Substitutions in a minibinder against a DUF1653 domain-containing protein

The starting design was a helical minibinder of 72 residues, and the prediction could not place it reliably on its target, a DUF1653 domain-containing protein.

Target sequence: MQSLKKGIYRHYKGNLYHLMEIATHSETGEQLAIYRALYDDFGVWARPLAMFAETVTKDGKTFPRFALEKPLD

Starting binder: SPYLTEEQYERTLNRLEELLKEGRYRGEYEPLAIVVERYMEPLEKQGNPDKALAIAKKVRAKVRELKEKEAQ

The predicted pose of the binder on its target:
């Protein structure tokens, strides 16, 4: 998928994250979203970019798992 | 609720202060200001608890202080 904008995203459960970088996995070539939880321990996480960008279907409605709230490019 | 509770907010702010004091936060300060602003809005709508507001003021002051030190 195309690159996502870096910035503040809201997870559909309501918490905020900062997508800081899009990395390339050195072994597999897969793109990874590198993001920080903006709560509790402020942990840094990585997941496949496609999974970060995926949609969720709930009660017949489709919405992003992480919605861009404010770009910080 | 999509927003932090007062207890989560306090825990978040305490953790942030620890990271900043120890020099272990490796990120931009702008996201932290956004966190404070976004989490204050629902608290104001829920009856404006004085404790949450006081904590937010302390965090905003701390973020400003550290941004000024970084710019030196």
């Amino acid at each position: 998928m195309q690159s996502l904008k870096k910035g503040i995203y809201r997870h559909y459960k309501g918490n905020l994250y900062h997508l800081m970088e899009i990395a390339t996995h050195s072994e597999t070539g897969e793109q990874l979203a590198i993001y920080r939880a903006l709560y509790d321990d402020f942990g840094v996480w990585a997941r496949p970019l496609a999974m970060f960008a995926e949609t969720v279907t709930k009660d017949g409605k489709t919405f992003p798992r992480f919605a861009l709230e404010k770009p910080l490019d | 609720s999509p927003y932090l509770t007062e207890e989560q907010y306090e825990r978040t702010l305490n953790r942030l202060e620890e990271l900043l004091k120890e020099g272990r936060y490796r990120g931009e300060y702008e996201p932290l200001a956004i966190v404070v602003e976004r989490y204050m809005e629902p608290l104001e709508k829920q009856g404006n608890p004085d404790k949450a507001l006081a904590i937010a003021k302390k965090v905003r002051a701390k973020v400003r202080e550290l941004k000024e030190k970084e710019a030196q």

Every structure and outcome here was computed, and none was measured in an assay. Each round made substitutions in the template, meaning the best binder so far, and was judged against it.

Round 1 combined L16D in helix 1 with R38K in helix 2, and the pair seemed to hurt predicted binding. Neither template nor variant had a reliable placement, so contacts could not explain the result. On chemistry alone, trading a helix-friendly leucine for a short, charged aspartate was the harsher change.

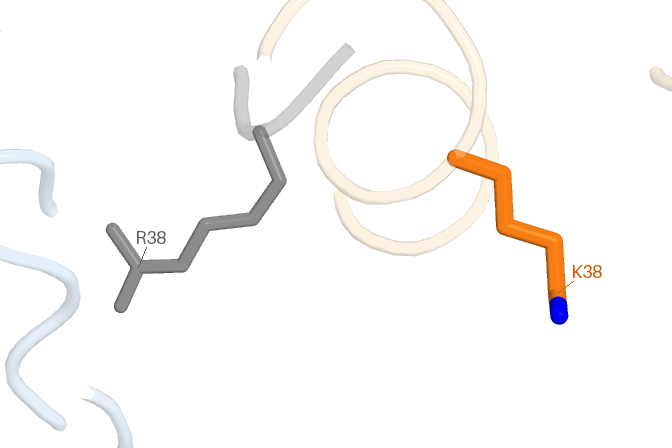
R38K, with the old binder overlaid on the new pose; close-ups show the old side chain in gray, the new one in orange and any nearby target residues in blue. Dashes in these pictures mark polar contacts in a single prediction; the text goes by what most predictions agree on, which may be fewer bonds.

Round 2 tried L19K and L32E, which in the model appeared to leave the binder worse at binding the target. Its position remained uncertain. Both substitutions put a charge in place of a leucine, in helices 1 and 2 respectively, and may have removed nonpolar surface needed for folding or docking.

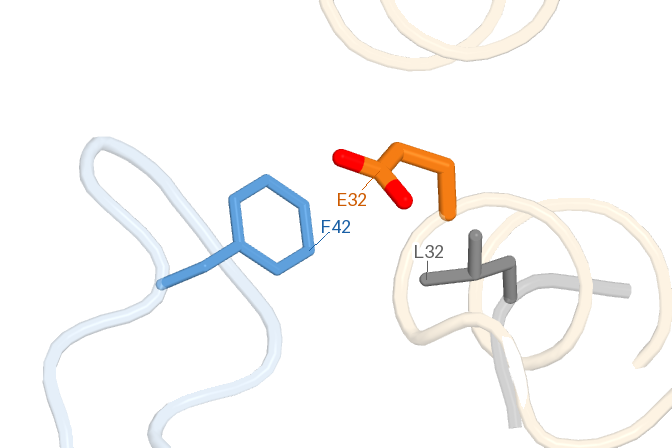
L32E, shown with target Phe42.

In round 3, the T12L variant was predicted to perform worse than the template. Leucine removed a hydroxyl from helix 1 and lengthened the side chain, but without a dependable pose there was no telling which mattered.

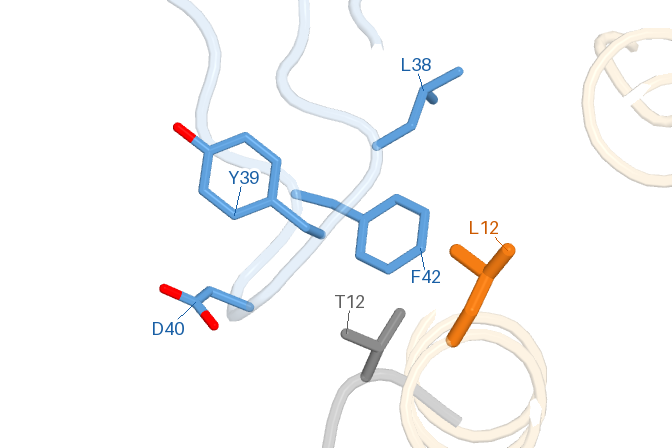
T12L, shown with target Leu38, Tyr39, Asp40 and Phe42.

For round 4, L19P in helix 1 with R26Y in the following loop, the model indicated impaired binding. Again there were no trustworthy contacts to read. Proline lacks the backbone NH that a helix uses for hydrogen bonding, which made it a plausible culprit, although the loop also lost a charge.

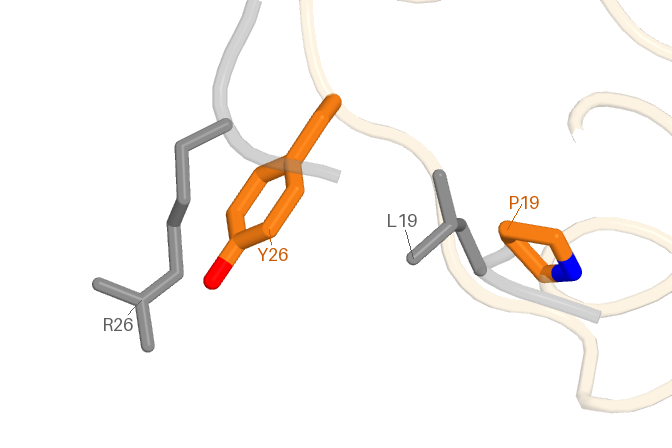
L19P and R26Y, with the old binder overlaid on the new pose.

Round 5 tested T12Y, which seemed to weaken predicted binding. The binder still had no settled position. With both leucine and tyrosine faring worse than threonine, one reading was that this spot on helix 1 had little room for a larger side chain.

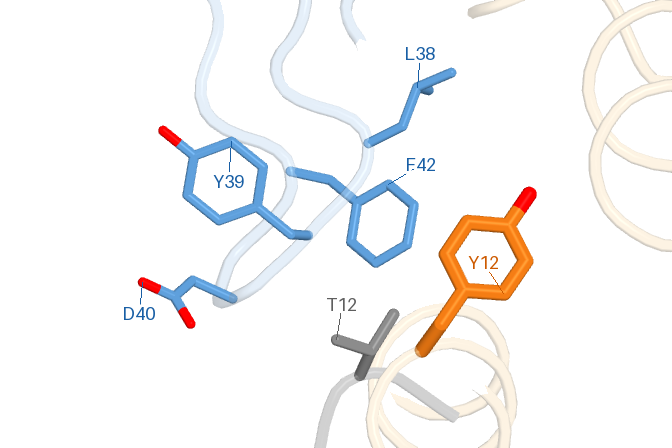
T12Y, shown with target Leu38, Tyr39, Asp40 and Phe42.

Round 6 paired Y25F, in the loop after helix 1, with P42I in helix 2, and the modelled binder appeared far better at binding the target. A well-defined pose emerged, in which binder Phe25 lay against target Arg36 and Phe42, while binder Ile42 just grazed target Leu16. Losing the hydroxyl may have made the ring easier to bury, and replacing proline may have steadied helix 2. This round could not divide the credit, and both substitutions entered the template.

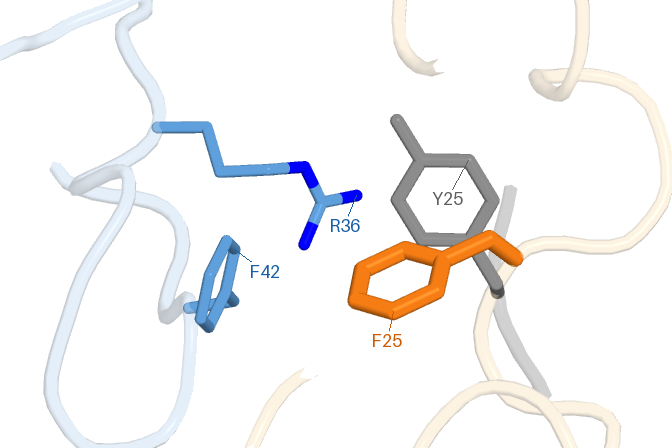
Y25F, shown with target Arg36 and Phe42.

In round 7, a variant with two loop substitutions, P2S and R24H, performed far worse than the template in the prediction and could no longer be placed reliably. Binder Pro2 had only brushed target Arg10, Lys13 and Gly14. Binder Arg24 had hydrogen bonded to the backbone of target Asp41, despite lying near the like charge of target Arg36. The shorter histidine probably could not supply that bond, though a more flexible N-terminus might also have contributed.

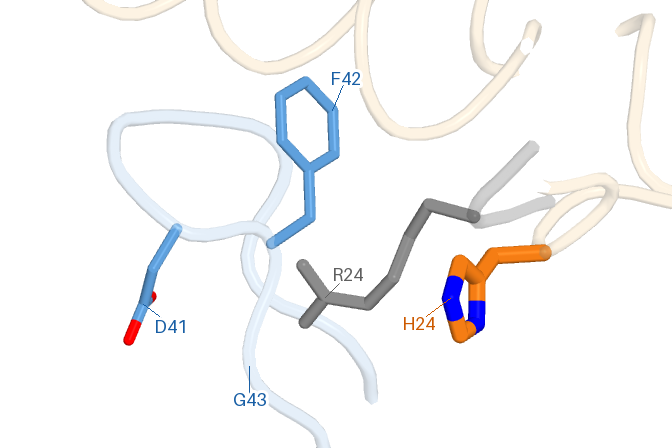
R24H, shown with target Asp41, Phe42 and Gly43.

Round 8 brought R24K and Y39W, and the computed result was greatly impaired binding. Binder Lys24 kept the positive charge but lost the backbone bond to target Asp41 and found no lasting partner. In helix 2, binder Tyr39 had rested on target Leu16 and hydrogen bonded to the backbone of target Leu38, whereas tryptophan lay against target Leu38 and Phe42 without that bond.

The whole binder shifted. Its Tyr3 moved from target Arg10 to Gly14, its Thr12 gained a hydrogen bond to the backbone of target Asp40, and its Leu4 and Leu19 came off target Gly14 and Asp41, respectively. Preserving charge and aromatic character was apparently not enough, perhaps because the original hydrogen bonds depended on exact geometry.

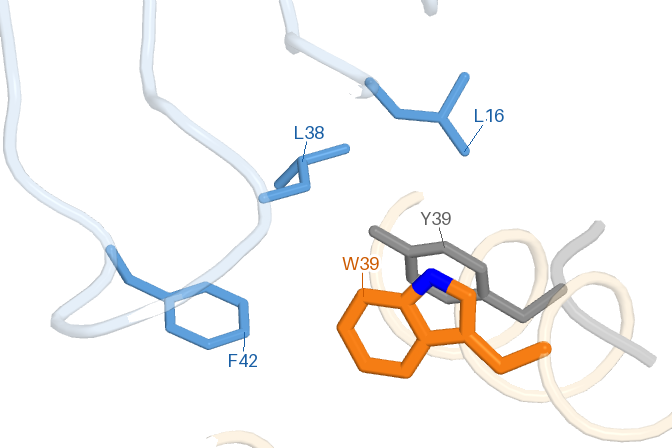
Y39W, shown with target Leu16, Leu38 and Phe42.

Round 9 changed neighbors in helix 2 with R38I and Y39R, which seemed to hurt predicted binding badly. In the template, Arg38 had formed a salt bridge with target Glu69, next to the packing and hydrogen bond of binder Tyr39. The variant had no reliable pose. Arginine was plausibly a poor replacement for a ring lying on target Leu16, but the two effects could not be separated here.

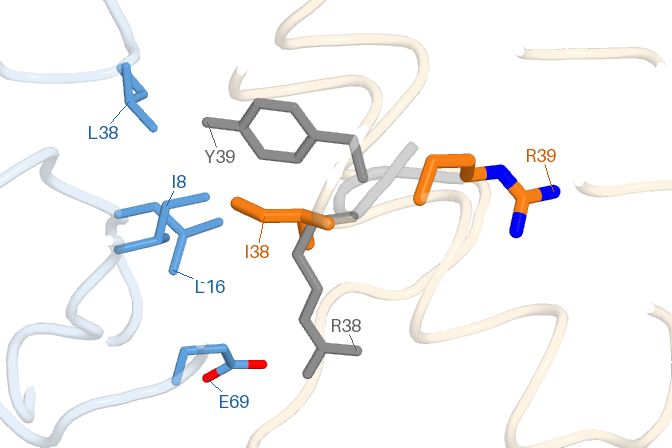
R38I and Y39R, shown with target Ile8, Leu16, Leu38 and Glu69.

Round 10 made the single substitution Y3L, which in the model left the binder far worse at binding the target. Tyr3, in the binder's N-terminal loop, had packed against target Arg10, while leucine made only glancing contact with target Lys13. An aromatic face suits arginine's flat, charged end in a way that leucine cannot match.

The losses spread: binder Leu4 left target Gly14, and binder Leu19 and Arg24 both lost their hold on target Asp41. Binder Arg38 also ended up near the like charge of target Arg10. This suggested that the tyrosine helped orient the whole binder.

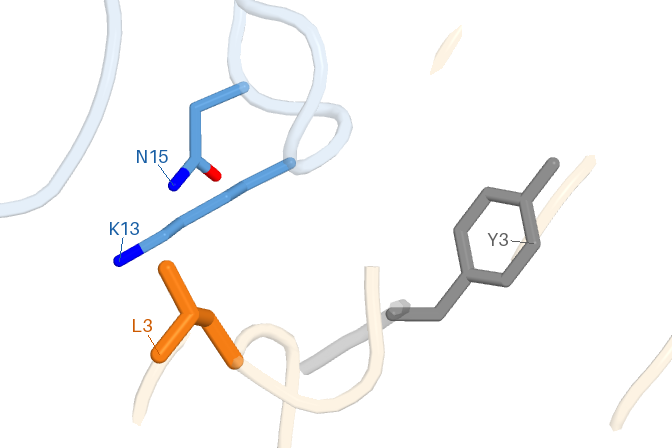
Y3L, with the old binder overlaid on the new pose and target Lys13 and Asn15 drawn.

In round 11, the variant carrying T12L and Y39M was predicted to perform far worse than the template, and its placement became uncertain. Binder Thr12 had nestled against target Tyr39 and Phe42, where leucine may have been too large, in keeping with round 3. Methionine at binder position 39 could offer nonpolar surface to target Leu16, but had no hydroxyl for the backbone of target Leu38. Either change could have been responsible.

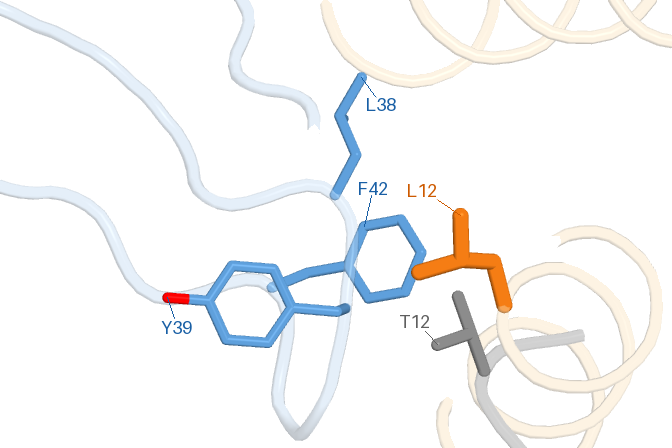
T12L, shown with target Leu38, Tyr39 and Phe42.

For round 12, E28I with R38Y, the model returned severely impaired binding and no dependable pose. Two salt bridges were removed together, one from Glu28 in the binder's loop to target Arg36, the other from binder Arg38 to target Glu69. The glutamate may also have eased repulsion between binder Arg24 and target Arg36, though it was not tested alone.

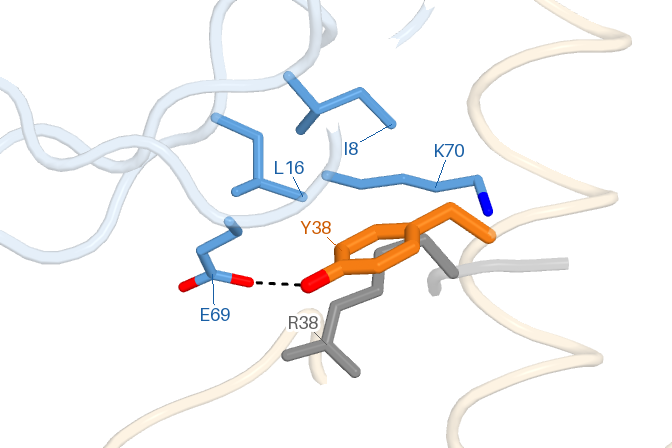
R38Y, shown with target Ile8, Leu16, Glu69 and Lys70.

Round 13 introduced P31Y in helix 2, which seemed to damage predicted binding heavily. Binder Pro31 had sat against target His18, and with tyrosine there the binder lost its defined position. The likeliest reading was that a large ring did not fit where the two surfaces came close.

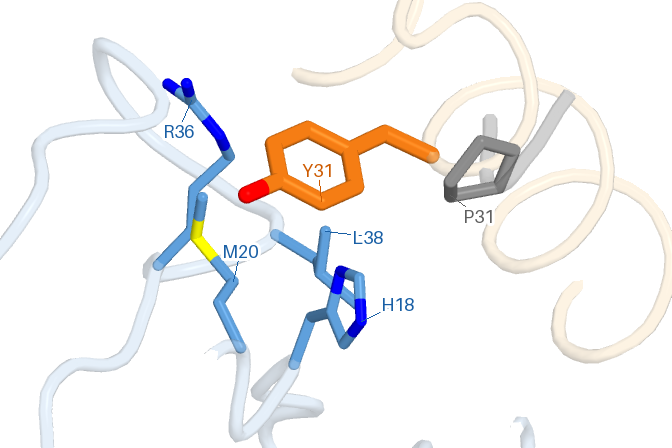
P31Y, with the variant overlaid on the earlier pose and target His18, Met20, Arg36 and Leu38 drawn.

Round 14 reversed a charge in helix 3 with D50K, and the modelled binder appeared better at binding the target. Neither aspartate nor lysine made steady contact with it. The only new feature was that binder Arg38 came near target Arg10, a like-charge pairing, so the contacts did not explain the gain. Lys50 was carried into the template.

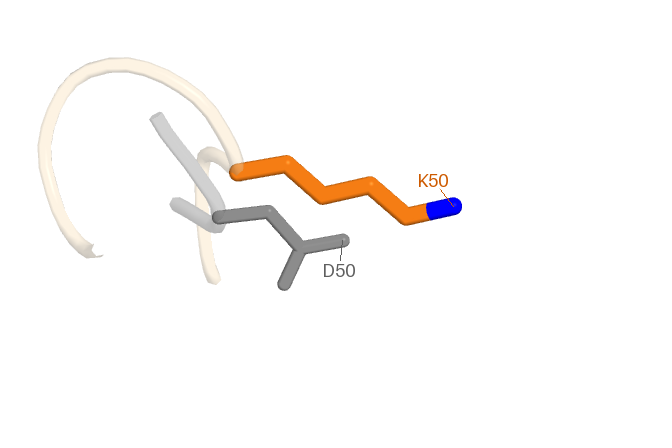
D50K, with no target residue near enough to be drawn.

In round 15, the variant with P31V and R38I was predicted to perform better than the template, and replaced it. Binder Val31 kept the contact with target His18 while staying compact. Binder Ile38 gave up the salt bridge, removed the like-charge pairing with target Arg10, and packed against target Ile8, Glu69 and Lys70. Elsewhere, binder Tyr3 gained a hydrogen bond to target Arg10, and binder Ile42 settled onto target Leu16.

Glutamate and lysine have nonpolar stems, which together with target Ile8 probably made a good seat for isoleucine. Neither substitution was isolated, but the presence of R38I in this gain pointed toward Y39R as the trouble in round 9.

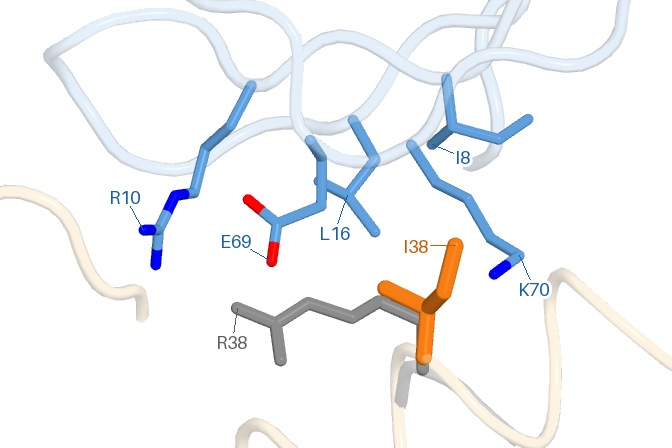
R38I, shown with target Ile8, Arg10, Leu16, Glu69 and Lys70.

Round 16 restored a starting residue with I42P, and the model indicated greatly impaired binding. Binder Ile42 had packed against target Leu16, whereas proline held no steady contact, and the pose moved. Binder Arg15 lost its salt bridge to target Asp41, and binder Leu19 came off the same residue. Binder Leu4 swapped target Gly14 for target Tyr39, binder Tyr3 picked up Gly14, and binder Arg11 paired with target Asp40, none of which made up the loss.

This reversal suggested that P42I had supplied at least part of the gain in round 6, through packing, a more regular helix or both. The template kept Ile42.

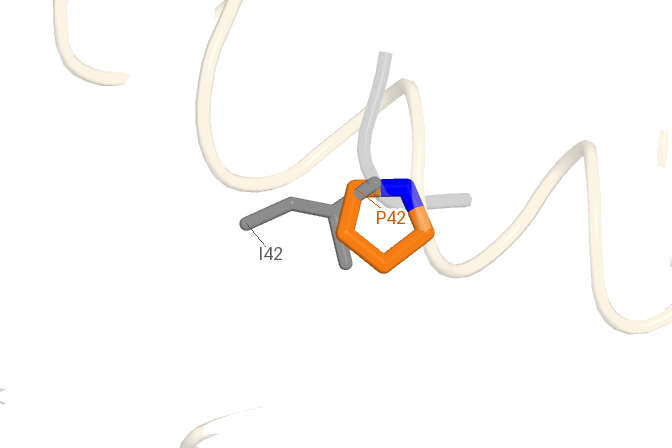
I42P, with the old binder overlaid on the new pose.

The best design overall came from round 15 and carried Y25F, P31V, R38I, P42I and D50K. It had a confidently modelled interface and was predicted to bind far better than the start.

Final binder: SPYLTEEQYERTLNRLEELLKEGRFRGEYEVLAIVVEIYMEILEKQGNPKKALAIAKKVRAKVRELKEKEAQ

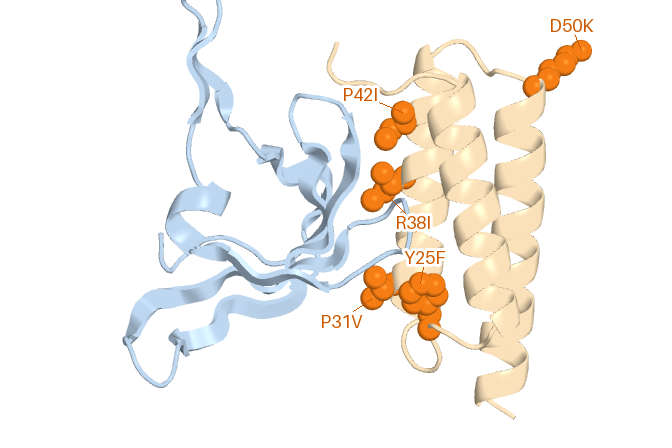
The final complex, with the target in pale blue, the binder in pale orange and side chains that differ from the start as orange spheres.

Taken together, the predictions favored a largely nonpolar face on helix 2, laid across the target's strands. That meant compact Val31 on target His18, Ile34 on target Lys70 and Leu72, Val35 on target Leu38, and Ile38 on target Ile8, Glu69 and Lys70. Binder Tyr39 and Ile42 shared target Leu16, with the tyrosine also bonding to the backbone of target Leu38.

Around target Phe42, the favored design placed small Thr12 and hydrophobic Leu16, Leu19 and Phe25. Polar contacts edged that cluster: binder Arg15 paired with target Asp41, binder Glu28 paired with target Arg36, and binder Arg24 reached the backbone of target Asp41 and Phe42. Near the binder's N-terminus, the predictions favored aromatic Tyr3 against target Arg10, with binder Leu4 on target Gly14 and Asn15.

The clearest things to avoid, according to the single-substitution predictions, were bulky side chains at binder positions 12 and 31, loss of the ring at 3, and proline at 42. Paired substitutions argued more tentatively against replacing the binder's leucines with charges or proline, and against giving up its Arg24, Glu28 or Tyr39.